# Exploring a minibinder's interface with a DUF2132 domain-containing protein

The target is a DUF2132 domain-containing protein.

Target sequence: MTVHASKDPLHGVTLEMQVNSLVAQYGWPELSKRININCFKNDPSVKSSLKFLRRTPWARAEVEALYLASLSESQPDSAPPASDDPWANWREDKT

Starting minibinder sequence: SLSLQEKLDVIEHYRMNVQDKHYFKRKLRELKRRLKSGGLSRRERRRVRAKYRRYKRIHRLIKQAMREVAAEHPELAALVEEEDRRRRNN

This is the structural model for those sequences.
Amino acid sequence: MTVHASKDPLHGVTLEMQVNSLVAQYGWPELSKRININCFKNDPSVKSSLKFLRRTPWARAEVEALYLASLSESQPDSAPPASDDPWANWREDKT
Amino acid sequence: SLSLQEKLDVIEHYRMNVQDKHYFKRKLRELKRRLKSGGLSRRERRRVRAKYRRYKRIHRLIKQAMREVAAEHPELAALVEEEDRRRRNN
Repeated sequence: MTVHASKDPLHGVTLEMQVNSLVAQYGWPELSKRININCFKNDPSVKSSLKFLRRTPWARAEVEALYLASLSESQPDSAPPASDDPWANWREDKT
Repeated sequence: SLSLQEKLDVIEHYRMNVQDKHYFKRKLRELKRRLKSGGLSRRERRRVRAKYRRYKRIHRLIKQAMREVAAEHPELAALVEEEDRRRRNN
């Protein structure tokens, strides 16, 4: 039994809202690094991205996943970078 | 029949999937090589393996999306595939 419908972060969030939010938070260059999709790299715009994403289920899933992750990153830095370097390890030795 | 613009839209969409397919194939090879190298900690190996599984799923879904376009527009898909083959062989 779950009373978590109000905790669904995608409830009522359209693909366009997800893209707008990601662009506002990261900008096109950083977004393209996080999701390496051609529509974010070559002549990126919200309109062109939506055109591709609406036809492309795998890409929508990637955007959705990043959007969900971005909600955690948009919180104040309450998760301390502390003594651990999970960000460095998570980034795989950022060469 | 499709207008010229509609054909160009299908072609461009298919090209983007072809480029993304190649990108993820390259990344899968890199990740597989890291898993085989033996230099990863248990935690690092778990993260790399998870990324490999994610990218493998994406690569498979790209190929599926390409098959769906090719089923609907076989001549347009064939044109893009030939274009890609020429670029990759030169």

All structures and binding outcomes described here come from computation, not from measurement.

## The binder's first helix and the target's Asn38 region

Round 1. What happens on changing the binder's aspartate 20 to glycine?

Result: The variant scores below the starting sequence, which remains the working design. Asp20 rests against the target's Ile37 and Trp58 and hydrogen-bonds to the backbone and side chain of its Asn38. Glycine has no side chain to do this and tends to loosen helices, which may be why the variant cannot be placed on the target with confidence.

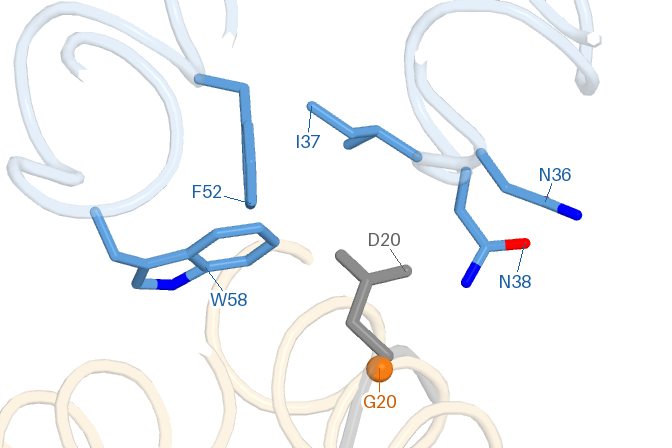
Aspartate 20 (gray) to glycine (orange), overlaid on the earlier pose, with target Asn36, Ile37, Asn38, Phe52 and Trp58 in blue. Each close-up shows one of several predicted models, with close polar atoms joined by dashes; the text counts only contacts that most of the models share.

Round 2. One turn along the helix, how does changing tyrosine 23 to aspartate fare?

Result: It is predicted to bind far better and becomes the working design. Tyrosine lies against target Asn36 and hydrogen-bonds to it, whereas aspartate forms a hydrogen bond with target Asn38 and a salt bridge with Lys41. The pose shifts, bringing binder Asp20 against target Asn38 and parting binder Arg47 from target Asn89. Pairing opposite charges probably contributes to the gain.

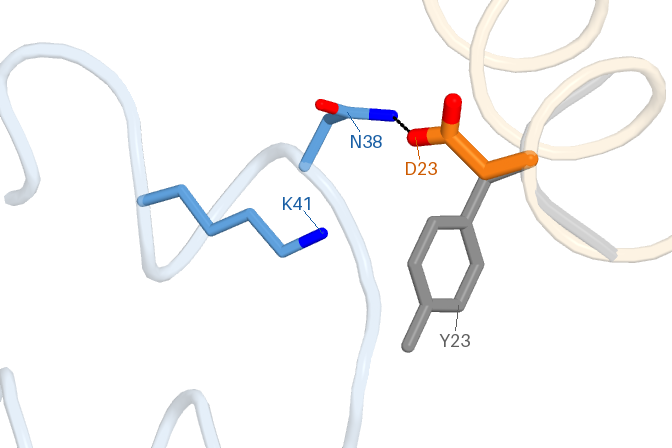
Tyrosine 23 to aspartate near target Asn38 and Lys41, with the old binder overlaid on the new pose.

Round 3. What follows from changing the binder's aspartate 23 to phenylalanine?

Result: Predicted binding is far worse. The ring leans on target Asn36 but cannot reproduce aspartate's bonds to Asn38 and Lys41. As the binder moves, its Asp20 also stops packing against target Ile37 and Asn38. This site appears to prefer a small acidic group to either aromatic ring.

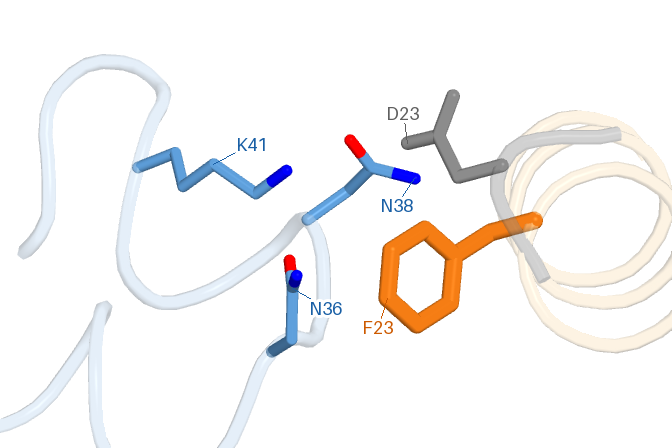
Aspartate 23 to phenylalanine, with target Asn36, Asn38 and Lys41.

Round 4. How does the binder respond to changing aspartate 20 to methionine?

Result: It scores far below the working design. No reliable pose emerges, so methionine's contacts are unknown. A plausible cause is that its long, nonpolar side chain cannot replace aspartate's hydrogen bonds to target Asn38.

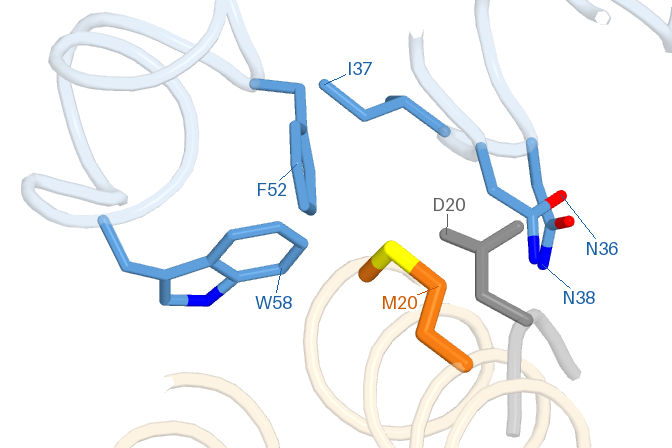
Aspartate 20 to methionine, with target Asn36, Ile37, Asn38, Phe52 and Trp58.

## Contacts along both binder helices

Round 5. In the second helix, what is the effect of changing arginine 57 to valine?

Result: The variant is predicted to bind worse. Arginine only grazes target Trp90, and valine finds no lasting contact in the altered pose. So faint a contact explains little, though valine's poor fit to helical backbones may matter.

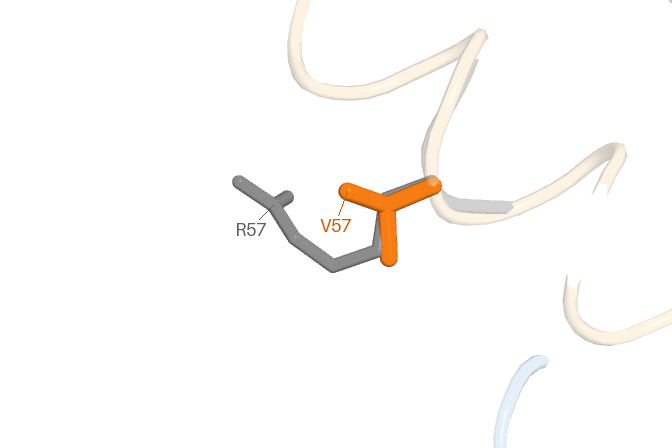
Arginine 57 to valine, with the old binder overlaid on the new pose and no target residue near enough to draw.

Round 6. Early in the first helix, what comes of changing aspartate 9 to glutamine?

Result: This change scores below the working design. Aspartate sits against target Lys51 and forms a salt bridge with it, while glutamine merely brushes target Arg55 in a shifted pose. The negative charge probably helps hold this end of the helix in place.

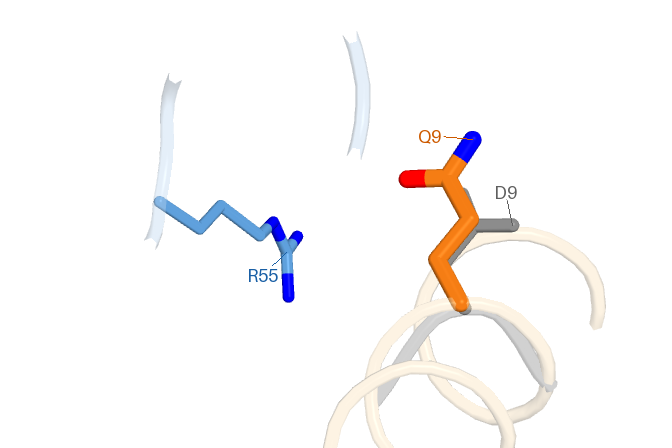
Aspartate 9 to glutamine near target Arg55, with the old binder overlaid on the new pose.

Round 7. Where does changing isoleucine 62 to valine, in the second helix, leave the design?

Result: Modelled binding is worse. Either side chain packs against target Trp58, although the pose moves. Valine is one carbon smaller and may cover the broad indole ring less fully.

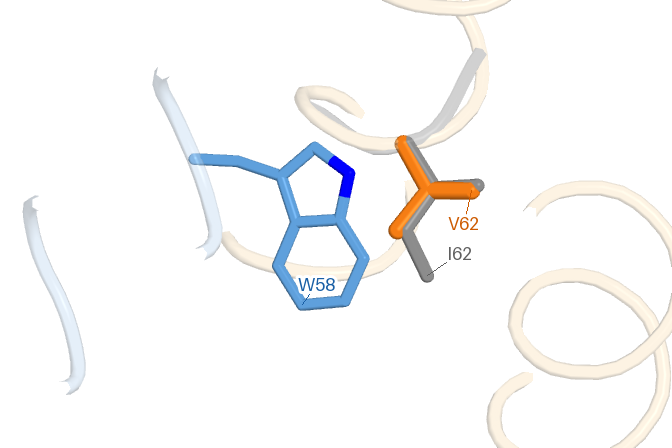
Isoleucine 62 to valine beside target Trp58, with the old binder overlaid on the new pose.

## The first helix opposite the target's Phe52

Round 8. What does changing the binder's methionine 16 to glutamate do?

Result: The variant scores far below the working design. Methionine lies across target Cys39 and Phe52, but glutamate keeps only Phe52. The binder shifts, its Asp9 losing the salt bridge to target Lys51 and its Asp20 the packing with target Ile37 and Asn38. Placing a charge on this nonpolar patch is probably costly, since it must shed water without gaining a partner.

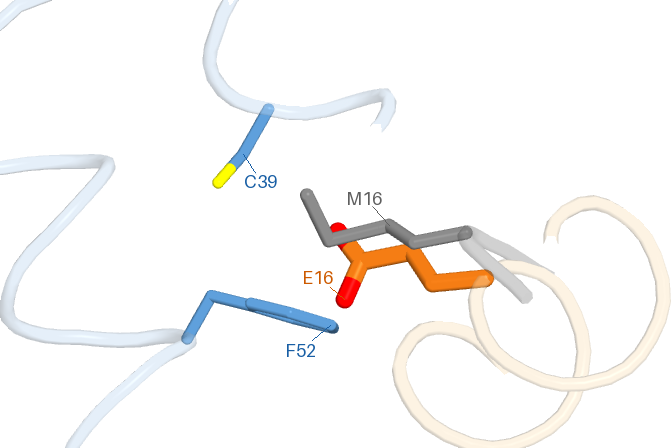
Methionine 16 to glutamate, with target Cys39 and Phe52.

Round 9. One turn earlier, how does changing histidine 13 to glutamine compare?

Result: It is predicted to bind far worse. Histidine nestles against target Phe52 and Arg55 and hydrogen-bonds to Thr56. In the new pose, glutamine engages only Arg55, through packing and a hydrogen bond to its backbone. Hydrogen bonding alone seems a poor substitute for a flat, polar ring that also meets Phe52.

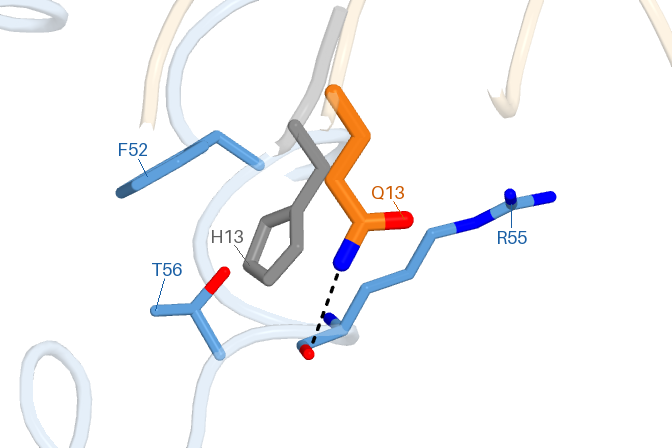
Histidine 13 to glutamine, with target Phe52, Arg55 and Thr56.

## Beside the target's loop at Asn36 and Ile37

Round 10. What happens on changing phenylalanine 24 to tryptophan in the binder's first helix?

Result: Computed binding is far worse. Each ring rests on target Asn36, and tryptophan adds a hydrogen bond to that residue's backbone. However, the pose moves and binder Asp20 no longer packs against target Asn38. The larger ring may displace the helix at a cost that outweighs its new bond.

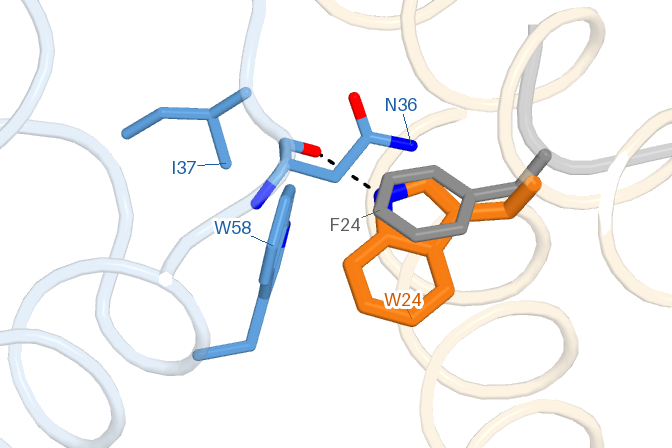
Phenylalanine 24 to tryptophan, with target Asn36, Ile37 and Trp58.

Round 11. Farther along that helix, what is the effect of changing lysine 27 to alanine?

Result: The variant scores above the working design and replaces it. Lysine and alanine alike just skim target Asn36, and binder Asp20 loses its packing with target Asn38, so the contacts do not explain the gain. Alanine's strong preference for helices is one possible reason.

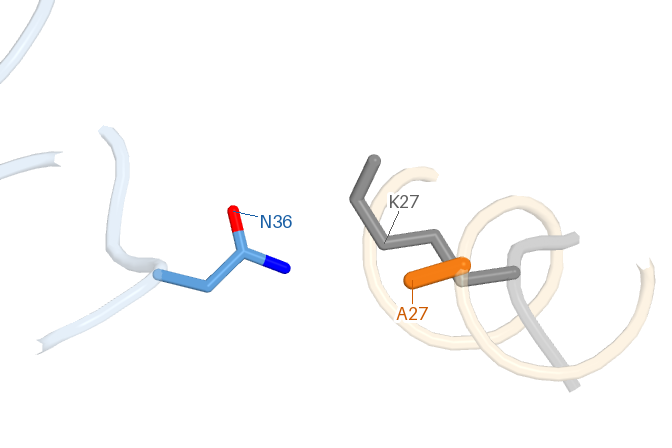
Lysine 27 to alanine, beside target Asn36.

Round 12. How does changing the binder's aspartate 20 to leucine turn out?

Result: Binding is predicted to be far worse. Leucine fits against target Ile37, Asn38, Phe52 and Trp58, but gives up aspartate's hydrogen bond to the Asn38 backbone. Binder Asp23 also loses its hydrogen bond to Asn38. Together with glycine and methionine, this suggests that position 20 needs a hydrogen-bond acceptor more than extra nonpolar surface.

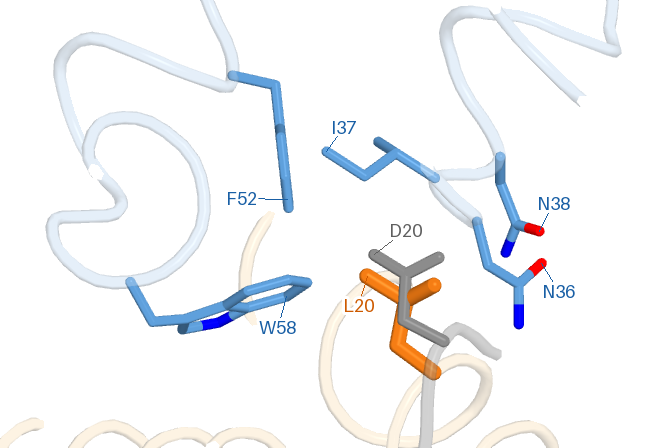
Aspartate 20 to leucine, with target Asn36, Ile37, Asn38, Phe52 and Trp58.

## Along the binder's second helix

Round 13. What comes of changing the binder's arginine 57 to tyrosine?

Result: It scores about level with the working design and is not kept. Arginine now makes only glancing contact with target Glu62, whereas tyrosine lies against target Trp90 and Glu92. Binder Arg60 gains a salt bridge to that same Glu92, but binder Leu61 comes away from target Trp58. The gains and the loss may cancel.

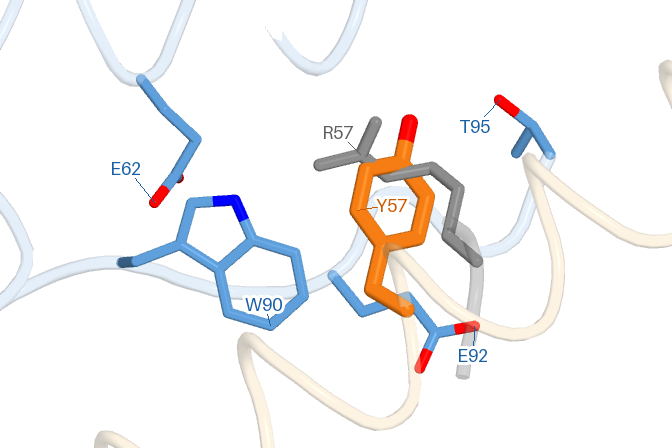
Arginine 57 to tyrosine, with target Glu62, Trp90, Glu92 and Thr95.

Round 14. How does the binder fare on changing arginine 60 to lysine?

Result: Predicted binding is essentially unchanged, and arginine stays. Neither side chain holds a persistent contact with the target, and both are positive, which may explain the tolerance. The pose shifts and binder Asp23 loses its hydrogen bond to target Asn38 without an evident penalty.

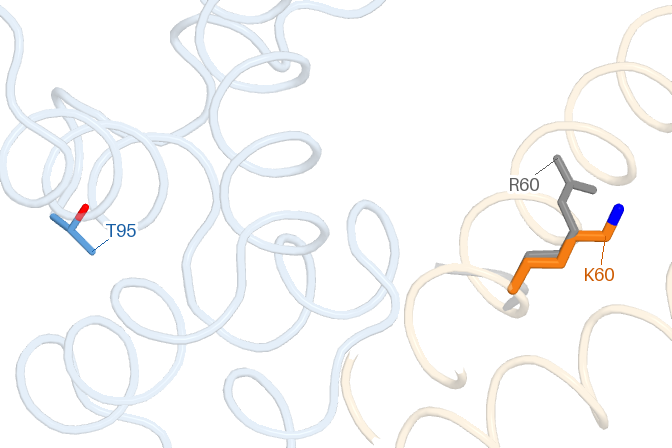
Arginine 60 to lysine, near target Thr95.

Round 15. What does changing the binder's arginine 47 to glutamine do?

Result: The two versions score about the same, so the working design stands. Arginine grazes target Asp85, and glutamine grazes target Asn89. These light contacts near the target's C-terminus appear to contribute little.

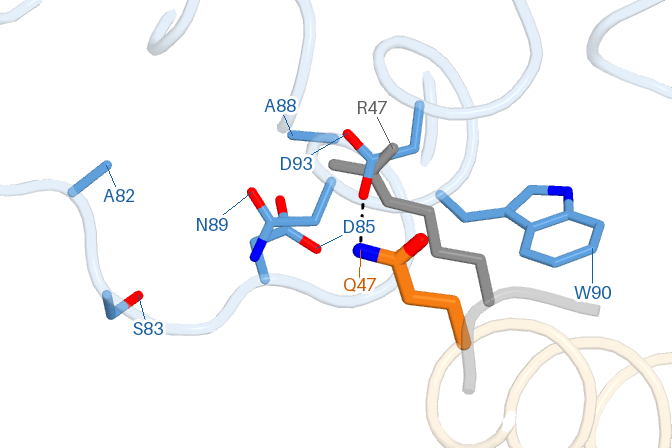
Arginine 47 to glutamine, with target residues including Asp85, Asn89 and Trp90.

Round 16. What follows from changing the binder's alanine 50 to proline?

Result: The variant is predicted to bind about as well and is not carried forward. Alanine scarcely reaches target Glu92, and proline has no stable target partner. Proline usually disrupts a helix, and the contacts do not show why it is tolerated here.

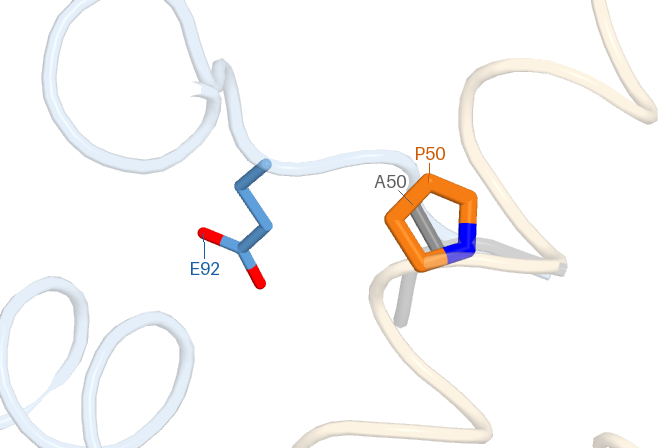
Alanine 50 to proline, near target Glu92.

Round 17. Farther along this helix, how does changing alanine 65 to histidine compare?

Result: It is predicted to bind better and becomes the working design. Alanine makes no sustained contact, whereas histidine reaches target Thr56, Pro57 and Trp58 and hydrogen-bonds to the backbone of Arg55. Binder His13 trades its hydrogen bond to target Thr56 for packing, and binder Asp23 loses its salt bridge to target Lys41. The newly covered surface probably outweighs those losses.

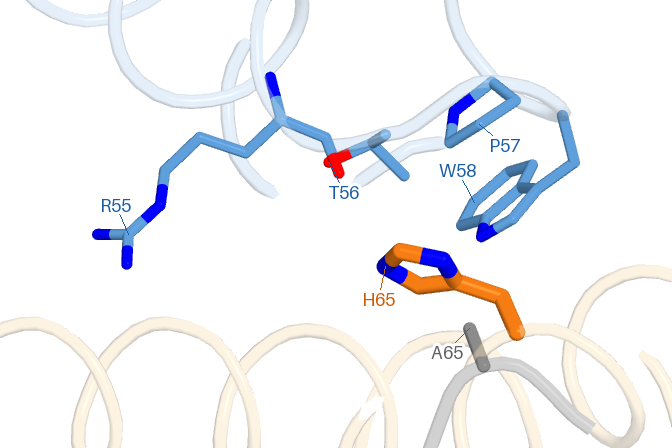
Alanine 65 to histidine, with target Arg55, Thr56, Pro57 and Trp58.

## The whole interface

The best design overall carries tyrosine 23 to aspartate, lysine 27 to alanine and alanine 65 to histidine. It scores far above the starting design, and its interface is predicted with confidence.

Final sequence: SLSLQEKLDVIEHYRMNVQDKHDFKRALRELKRRLKSGGLSRRERRRVRAKYRRYKRIHRLIKQHMREVAAEHPELAALVEEEDRRRRNN

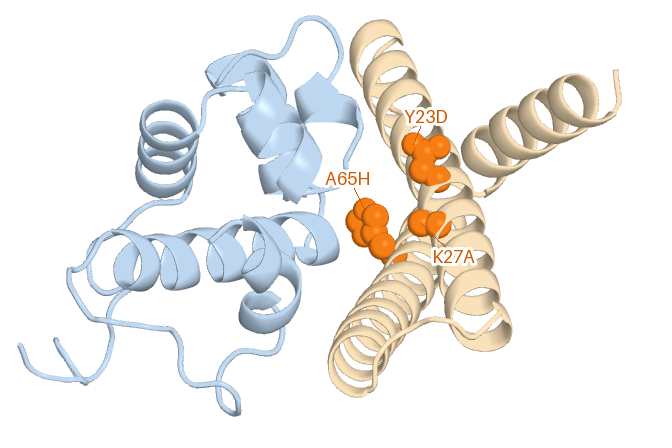
The final complex, with the target pale blue, the binder pale orange and side chains that differ from the start as orange spheres.

Around the target's Asn38, the predictions favor short, acidic hydrogen-bond acceptors at binder positions 20 and 23. Elsewhere on the first helix, they favor a negative charge at 9 opposite target Lys51, histidine at 13 against target Phe52, Arg55 and Thr56, and nonpolar methionine at 16 over target Cys39 and Phe52. Near target Asn36, they prefer phenylalanine at 24 and alanine at 27.

On the second helix, the favored arrangement surrounds target Trp58 with binder Ile58, Ile62 and His65. Binder Asn17, from the first helix, hydrogen-bonds to that tryptophan, and binder Arg54 pairs with target Glu62, although positions 17, 54 and 58 are untested. Binder positions 47, 50 and 60 tolerate the changes tried.

The predictions argue against glycine or nonpolar side chains at binder position 20, aromatic rings at 23, glutamate at 16, glutamine at 9 or 13, a bulkier ring at 24, and valine at 57 or 62. They favor extending the binder's coverage around target Trp58 while preserving its hydrogen bonds to Asn38 and its packing against Phe52.